A tryptophan on a helix near the C-terminus of the target, a bacterial DUF4253 domain-containing protein, presents its broad ring beside a run of acidic residues. A nanobody is modelled against this mixed surface.

Target sequence: MSWPHSEIERLTAQYGTVPPPWIPYPEFHPLSAFWRMGGGEGHIMLWGQWWDSRHWDEAQRLAYFRTFPPPPRWLLWVGDAIWGSDSDDELEEDAVLERLEGLGFGSRAEFLADWEDERWE

Starting nanobody: EVQLVESGGGLVQPGGSLTLSCAASGFTLSSYSMAWYRQAPGKKRELVAYIFTGIIALYMKSVKGRFTISRDNAKNSVYLQMNSLRAEDTAVYYCAAIQPRYAVTYWGQGTLVTVSS

Backbone model:
């Protein structure tokens, strides 16, 4: 069994599923070069392939992120993961943050504060 | 044949201003989030500014209030206006195109900004 299937098996054995980026690599900003030029590139590419292969509806996507609650800095990434394939013209960032807040994932203020927090890599 | 080409780098005095440009070819810039990163000698590449596919722009604290990222989708280009430059802003600046979920990033070759008196 070749990559990506062998890596999915490894992650599932370790985490119970393919975990979102902040579980194995909690110290990195979503836009850190770590995800392109560091050790995280393989994981985020694999995650994307795995995610698309699920063919989940919105409720299933939400349940995944309730199991792995995102840090506020990741909220726009999460919104794209849940709704990004459903409509191109309706993914305004403030609307996504407002919708996620209504679903209990955190506020716009928490997003901005965490996004601008300099302690992240 | 995706290409991002930065321009506008150079030598500038502290307190000065510079405008960086990034022209995209081989893809439609409007469907990507765009960012500027920088790398000083001996340092890790760090995020400077990020603009979503819409008009929301986010900045790291060290440049907030001094730098402005903008996009012109008609020209397939993104810009970084840098004001009140400091010696610590000296770096090679890179344009990047990012798809959030997949972290598919296209990088430019970089343009050098030197802030020196």
């Amino acid at each position: 069994m070749s990559w990506p299937h062998s890596e999915i098996e490894r992650l599932t054995a370790q985490y119970g599923t393919v975990p979102p980026p902040w579980i194995p690599y909690p110290e990195f900003h979503p836009l850190s070069a770590f995800w392109r030029m560091g050790g995280g590139e393989g994981h985020i590419m694999l995650w994307g392939q795995w995610w698309d292969s699920r063919h989940w509806d919105e409720a299933q996507r939400l349940a995944y992120f309730r199991t792995f609650p995102p840090p506020p800095r990741w909220l726009l990434w999460v919104g794209d993961a849940i709704w990004g394939s459903d409509s191109d013209d309706e993914l305004e960032e403030d609307a996504v943050l407002e919708r996620l807040e209504g679903l209990g994932f955190g506020s716009r203020a928490e997003f901005l504060a965490d996004w601008e927090d300099e302690r992240w890599e | 044949e995706v290409q991002l080409v930065e321009s506008g780098g150079g030598l500038v005095q502290p307190g000065g201003s510079l405008t960086l440009s990034c022209a995209a070819s081989g893809f439609t810039l409007s469907s990507y989030s765009m960012a500027w990163y920088r790398q000083a000698p001996g340092k890790k590449r760090e995020l400077v500014a990020y603009i979503f596919t819409g008009i929301i722009a986010l900045y790291m604290k060290s440049v907030k209030g001094r730098f402005t990222i903008s996009r012109d989708n008609a020209k397939n280009s993104v810009y970084l206006q840098m004001n009140s430059l400091r010696a610590e802003d000296t770096a090679v600046y890179y344009c990047a195109a990012i798809q959030p979920r997949y972290a598919v990033t296209y990088w430019g070759q970089g343009t050098l900004v030197t802030v020196s008196s």

That tryptophan is W115, with each chain numbered sequentially rather than by an antibody scheme. The binder's CDR2 lies against it and target L76 and E93, while CDR3 reaches target D52, W77 and D80. Every structure here is a computed prediction, and every outcome is calculated from its interface, not measured. Each candidate is built on the incumbent, the best design so far.

The first candidate carries F52->Y, at a CDR2 phenylalanine resting on target L76 and E93. With this mutation introduced, predicted affinity rises sharply, and the candidate becomes the incumbent. Tyrosine keeps both contacts, while binder L47 gains target W115 and binder K61 forms a backbone hydrogen bond with target E116, though some CDR3 contacts lapse. The hydroxyl may suit this partly polar spot and reseat the binder.

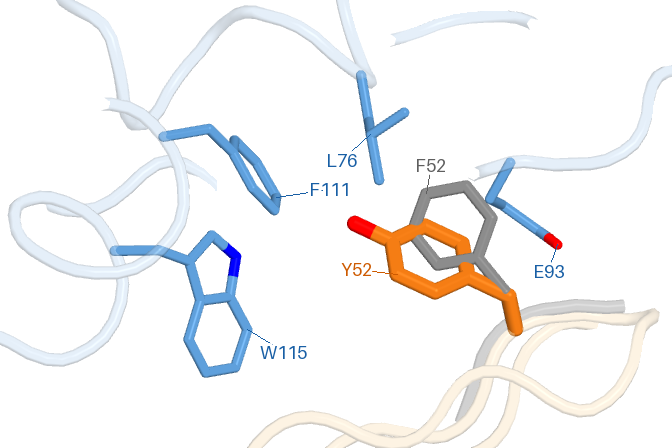
F52->Y beside target L76, E93 and W115, with the old side chain gray, the new one orange and target residues blue. Dashes in these pictures mark polar contacts in a single prediction; some don't hold up in repeat predictions, and the text doesn't count them.

Next is T53->Y + T105->D. In CDR2, T53 grazes target E90 and E93; in CDR3, T105 touches and hydrogen-bonds to target R36. Swapping these in leaves an about equally good predicted binder, so the incumbent stays. Y53 settles against target E90, but D105 hardly reaches R36, so a gain and a loss may cancel.

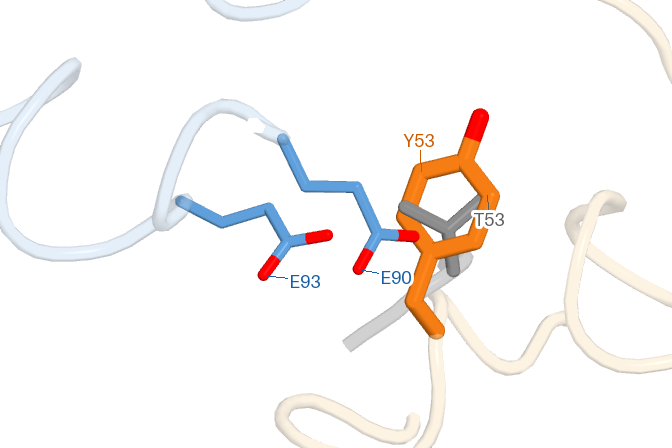
T53->Y near target E90 and E93.

In I55->G + R101->V, the CDR2 isoleucine has no lasting contact, whereas the CDR3 arginine forms salt bridges with target D52 and D80 and lies against W77 and A81. This variant's predicted binding outperforms the incumbent's, and both mutations are kept. V101 gives up the salt bridges yet still meets target W77, D80 and A81. Nonpolar packing may matter more here than charge, although G55, itself without a stable contact, could help by freeing the backbone.

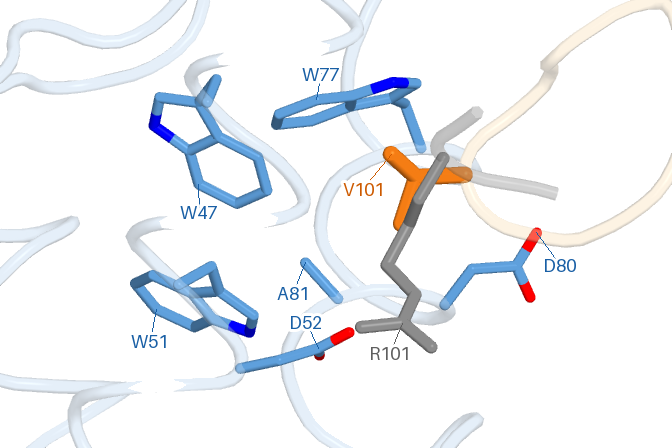
R101->V among target D52, W77, D80 and A81.

Y52->D + L58->V alters CDR2, where Y52 now only brushes target L91 and E93, and L58 sits on target F111 and W115. Applied to this binder, the pair yields far looser predicted binding and is dropped. No reliable pose emerges, so contacts cannot explain the result. An aspartate might repel target E93, and both replacements offer less surface.

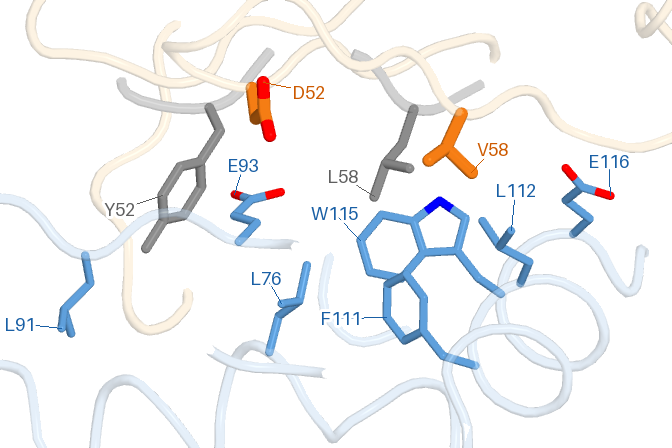
Y52->D + L58->V with target L76, E93, F111 and W115.

Y59->F + V104->I changes two peripheral residues: CDR2's Y59 skims target W115 and E116, and CDR3's V104 skims target R36. If these go ahead, the incumbent is roughly matched in predicted binding, so it stays. F59 remains marginal and I104 finds no consistent partner, which probably explains the indifference.

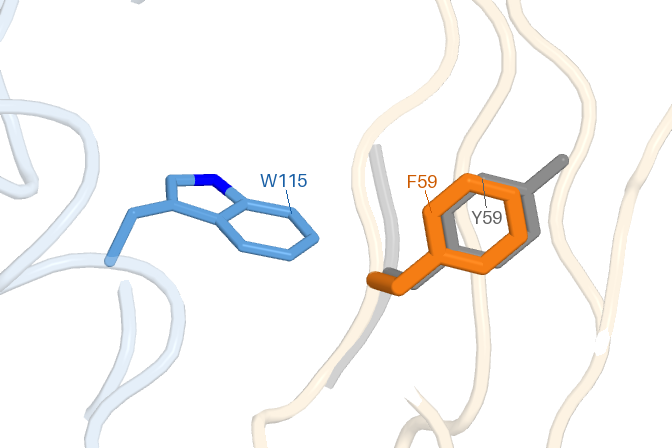
Y59->F near target W115.

In I56->L + T105->Y, CDR2's I56 leans on target E93, while T105 by now has no regular contact. With the pair introduced, predicted affinity rises, giving a new incumbent. L56 adds a backbone hydrogen bond to target E93, and Y105 lies against target R36, a familiar pairing of aromatic ring and cation. Binder Y52 also gains a hydrogen bond to target W115, and binder L58 reaches target L112. Either mutation, or both, could be responsible.

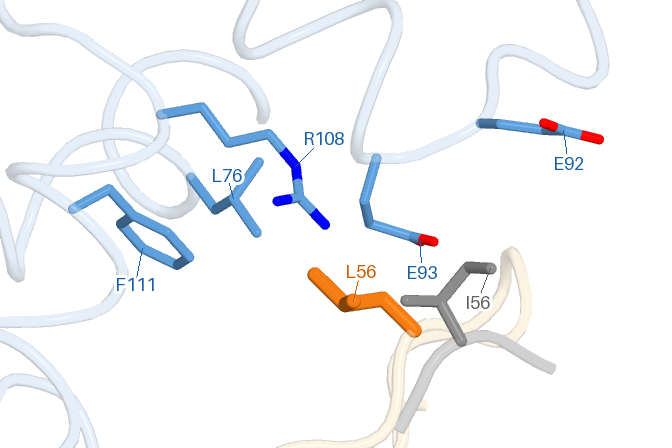
I56->L beside target L76, E93 and F111.

Y50->K + Y102->T replaces two tyrosines. CDR2's Y50 covers target L31 and W115; CDR3's Y102 touches target G48 and hydrogen-bonds to target D52. The swap leaves a weaker predicted binder and is discarded. K50 keeps the same neighbours, while T102 only grazes target I44. A charged lysine plausibly suits that nonpolar patch poorly, though the two effects are not separated.

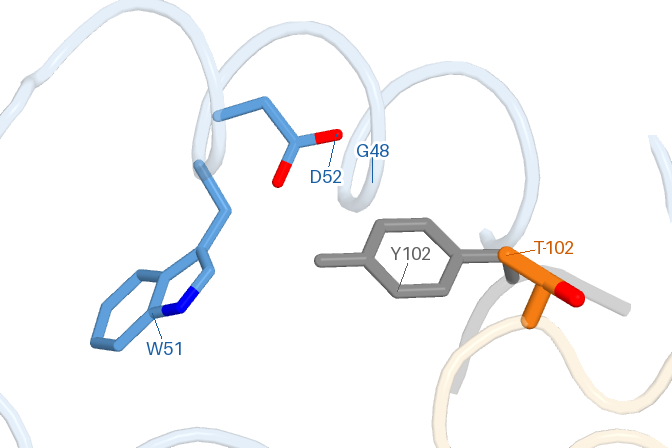
Y102->T near target G48, W51 and D52.

Y50->N + L58->H changes the tyrosine over target L31 and W115 together with the leucine on target F111, L112 and W115. This variant underperforms the incumbent in predicted binding and is set aside. Both new residues retain those partners, suggesting that touching is not enough: polar side chains gain less from burial against hydrophobic ones.

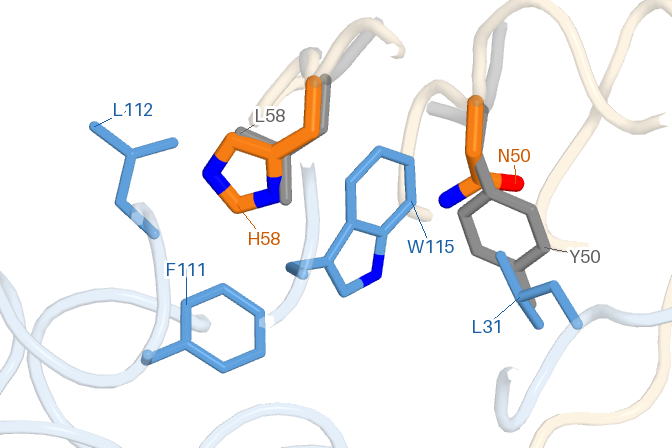
Y50->N + L58->H against target L31, F111, L112 and W115.

Y52->H + L58->T varies the same leucine along with Y52, which contacts target L76 and E93 and hydrogen-bonds to W115. Applied to the incumbent, it yields a much looser modelled binder and is not kept. H52 loses the hydrogen bond; T58 makes its own to target W115 but lets go of F111 and L112. The new bond apparently cannot repay these losses.

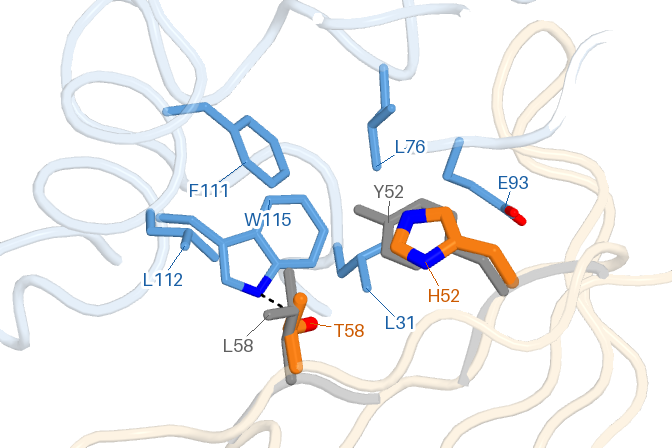
Y52->H + L58->T with target L76, E93, F111, L112 and W115.

Y52->L + L58->F exchanges aromatic and aliphatic character at these two positions, both in contact with target W115. If it goes ahead, the incumbent is predicted to be by far the better binder, and so remains. Both residues keep their packing partners, but the hydrogen bond to W115 disappears, as does binder L47's contact with that ring. Shape and hydrogen bonding seem to count beyond simple hydrophobicity.

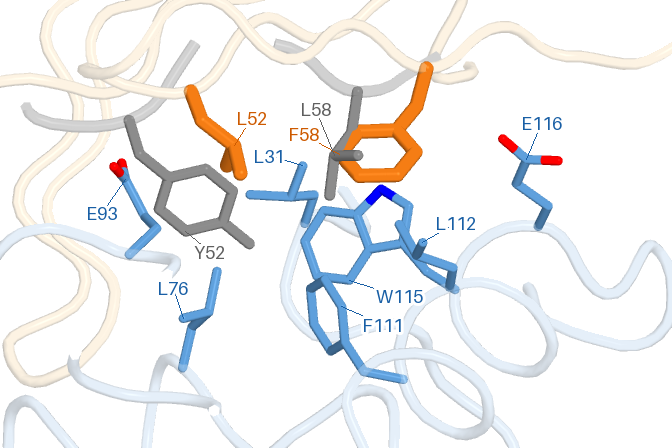
Y52->L + L58->F among target L76, E93, F111 and W115.

Y52->F + G54->T removes the hydroxyl bonded to target W115 and enlarges a CDR2 glycine whose backbone bonds to target E93. With both introduced, computed affinity falls, and neither is retained. T54 touches and hydrogen-bonds to E93, while F52 keeps its packing without the W115 bond. This agrees with the first candidate's preference for tyrosine, though threonine may also strain the loop.

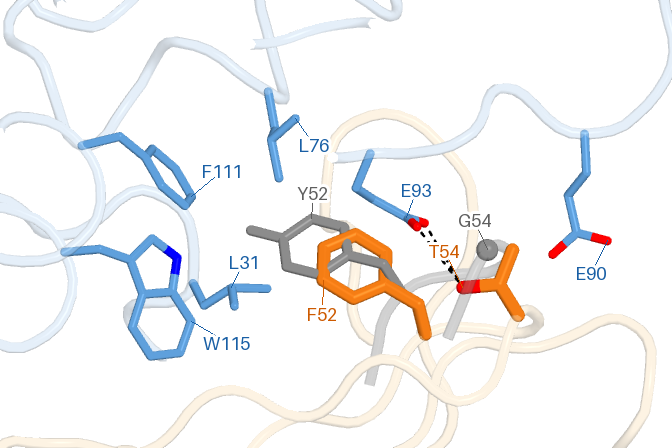
Y52->F + G54->T near target L76, E93 and W115.

In L56->R + P100->L, the leucine holds target E93 and the CDR3 proline rests on target L31 and W77. Swapping these in is expected to weaken binding, so the incumbent stands. L100 keeps proline's partners. R56 forms a salt bridge with target D94 but approaches the positive target R108, and the hydrogen bonds from binder Y52 and G54 vanish. Repulsion, a displaced CDR2 or the loss of proline's rigidity could each contribute.

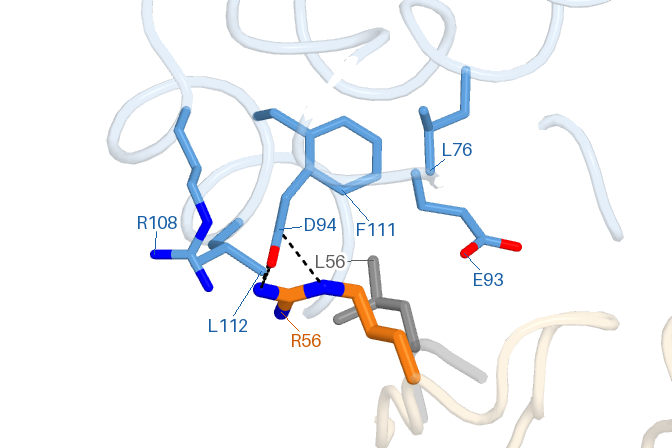
L56->R beside target E93, D94 and R108.

V101->F enlarges a side chain nestled among target W47, W77, D80 and A81. The variant's predicted binding parallels the incumbent's, and valine stays. Phenylalanine reaches target W51 but leaves D80, and binder Y102 loses its packing on target G48 and D52. The pocket seems to accept extra bulk without rewarding it.

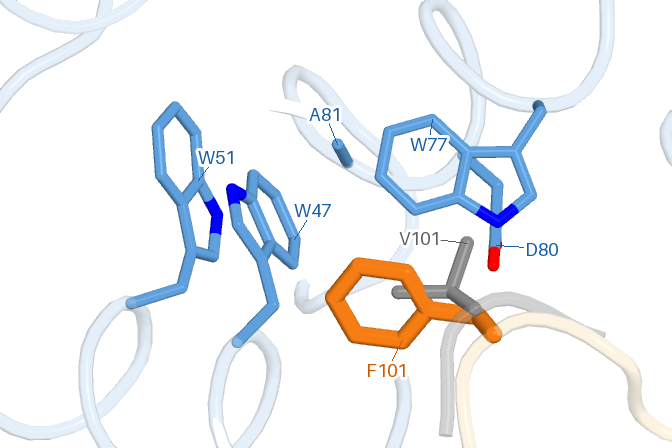
V101->F among target W47, W51, W77 and A81.

L56->F + Y105->F alters the residues lying on target E93 and R36, respectively. Applied here, it yields a binder predicted to be about equivalent, and is not adopted. F105 still meets R36, and F56 spreads across target L76, E93 and D94. Lost CDR2 hydrogen bonds to target E93 and W115 may offset that broader contact.

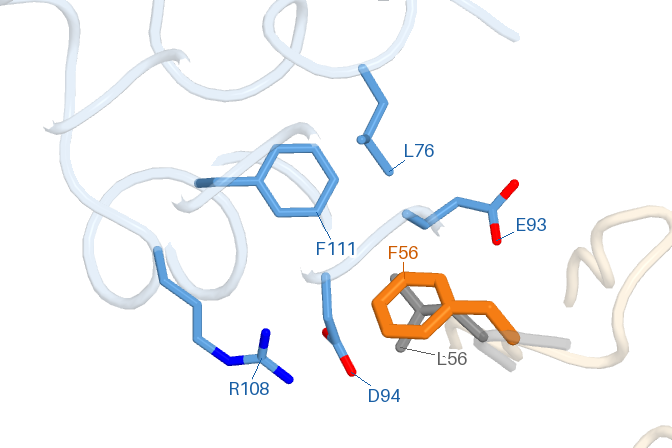
L56->F against target L76, E93 and D94.

Y102->G + Y105->F removes the side chain bonded to target D52 and trims the ring on target R36. If this goes ahead, the incumbent is about matched in computed binding and keeps its place. F105 preserves the R36 contact, while G102 has no persistent partner. Y102 thus looks dispensable, which points to Y50->K as the likelier cost in the earlier Y50->K + Y102->T.

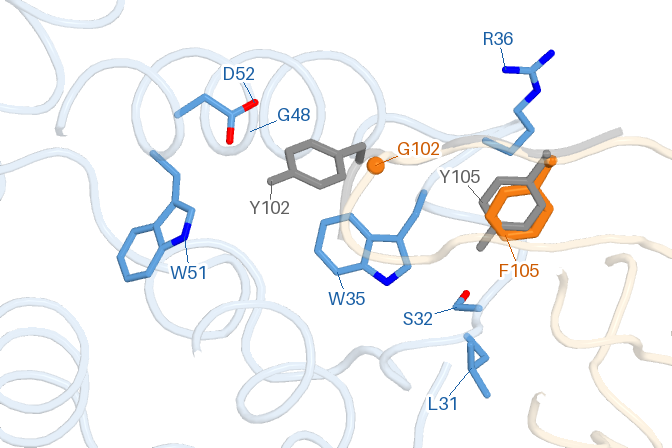
Y102->G + Y105->F with target R36, G48 and D52.

G55->K puts a positive charge where the CDR2 backbone hydrogen-bonds to target E93. With it introduced, predicted affinity holds steady, and glycine is retained. K55 only brushes E93 and forms no salt bridge, perhaps because its flexible side chain stays mostly in solvent.

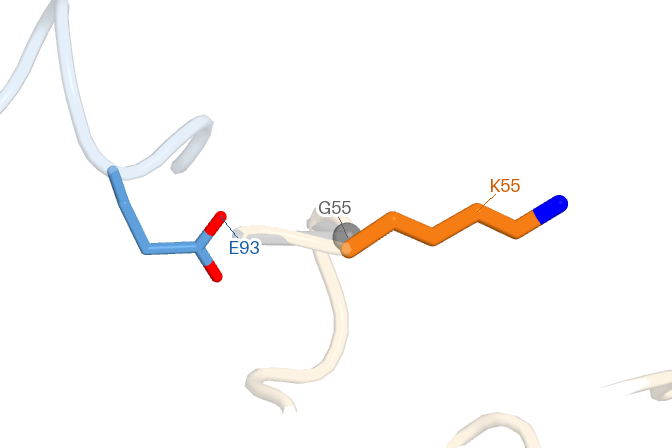
G55->K near target E93.

The best design overall carries F52->Y + I55->G + I56->L + R101->V + T105->Y. It is predicted to bind far better than the start, through a confidently modelled interface.

Final nanobody: EVQLVESGGGLVQPGGSLTLSCAASGFTLSSYSMAWYRQAPGKKRELVAYIYTGGLALYMKSVKGRFTISRDNAKNSVYLQMNSLRAEDTAVYYCAAIQPVYAVYYWGQGTLVTVSS

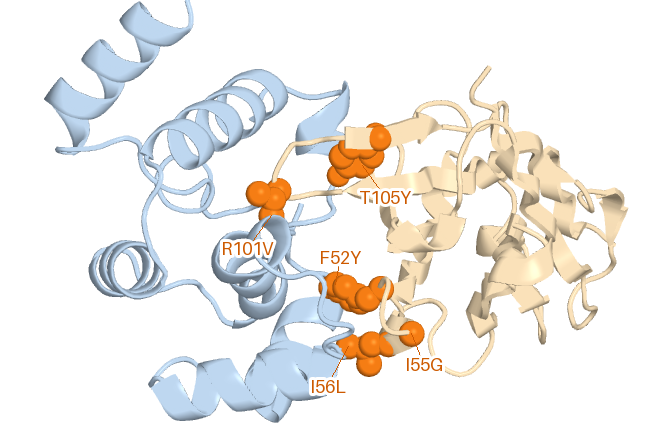
The final complex, with the target pale blue, the binder pale orange and side chains that differ from the start as orange spheres.

The predictions favor a binder that surrounds target W115 with CDR2 side chains. Tyrosine at binder position 52 has the clearest support, combining a ring against target L76 and E93 with a hydrogen bond to W115. Paired mutations also point to tyrosine at 50 and leucine at 58, with binder G54, G55 and L56 offering their backbone to target E93. In CDR3, the models favor a nonpolar residue at 101 and an aromatic ring at 105 against target R36, while binder positions 55, 59, 102 and 104 appear tolerant. They disfavor replacing Y52, putting polar residues at 50 or 58, and combining arginine at 56 with leucine at 100. Although the site is rich in acidic residues, well-fitted packing appears to serve predicted binding better than added positive charge.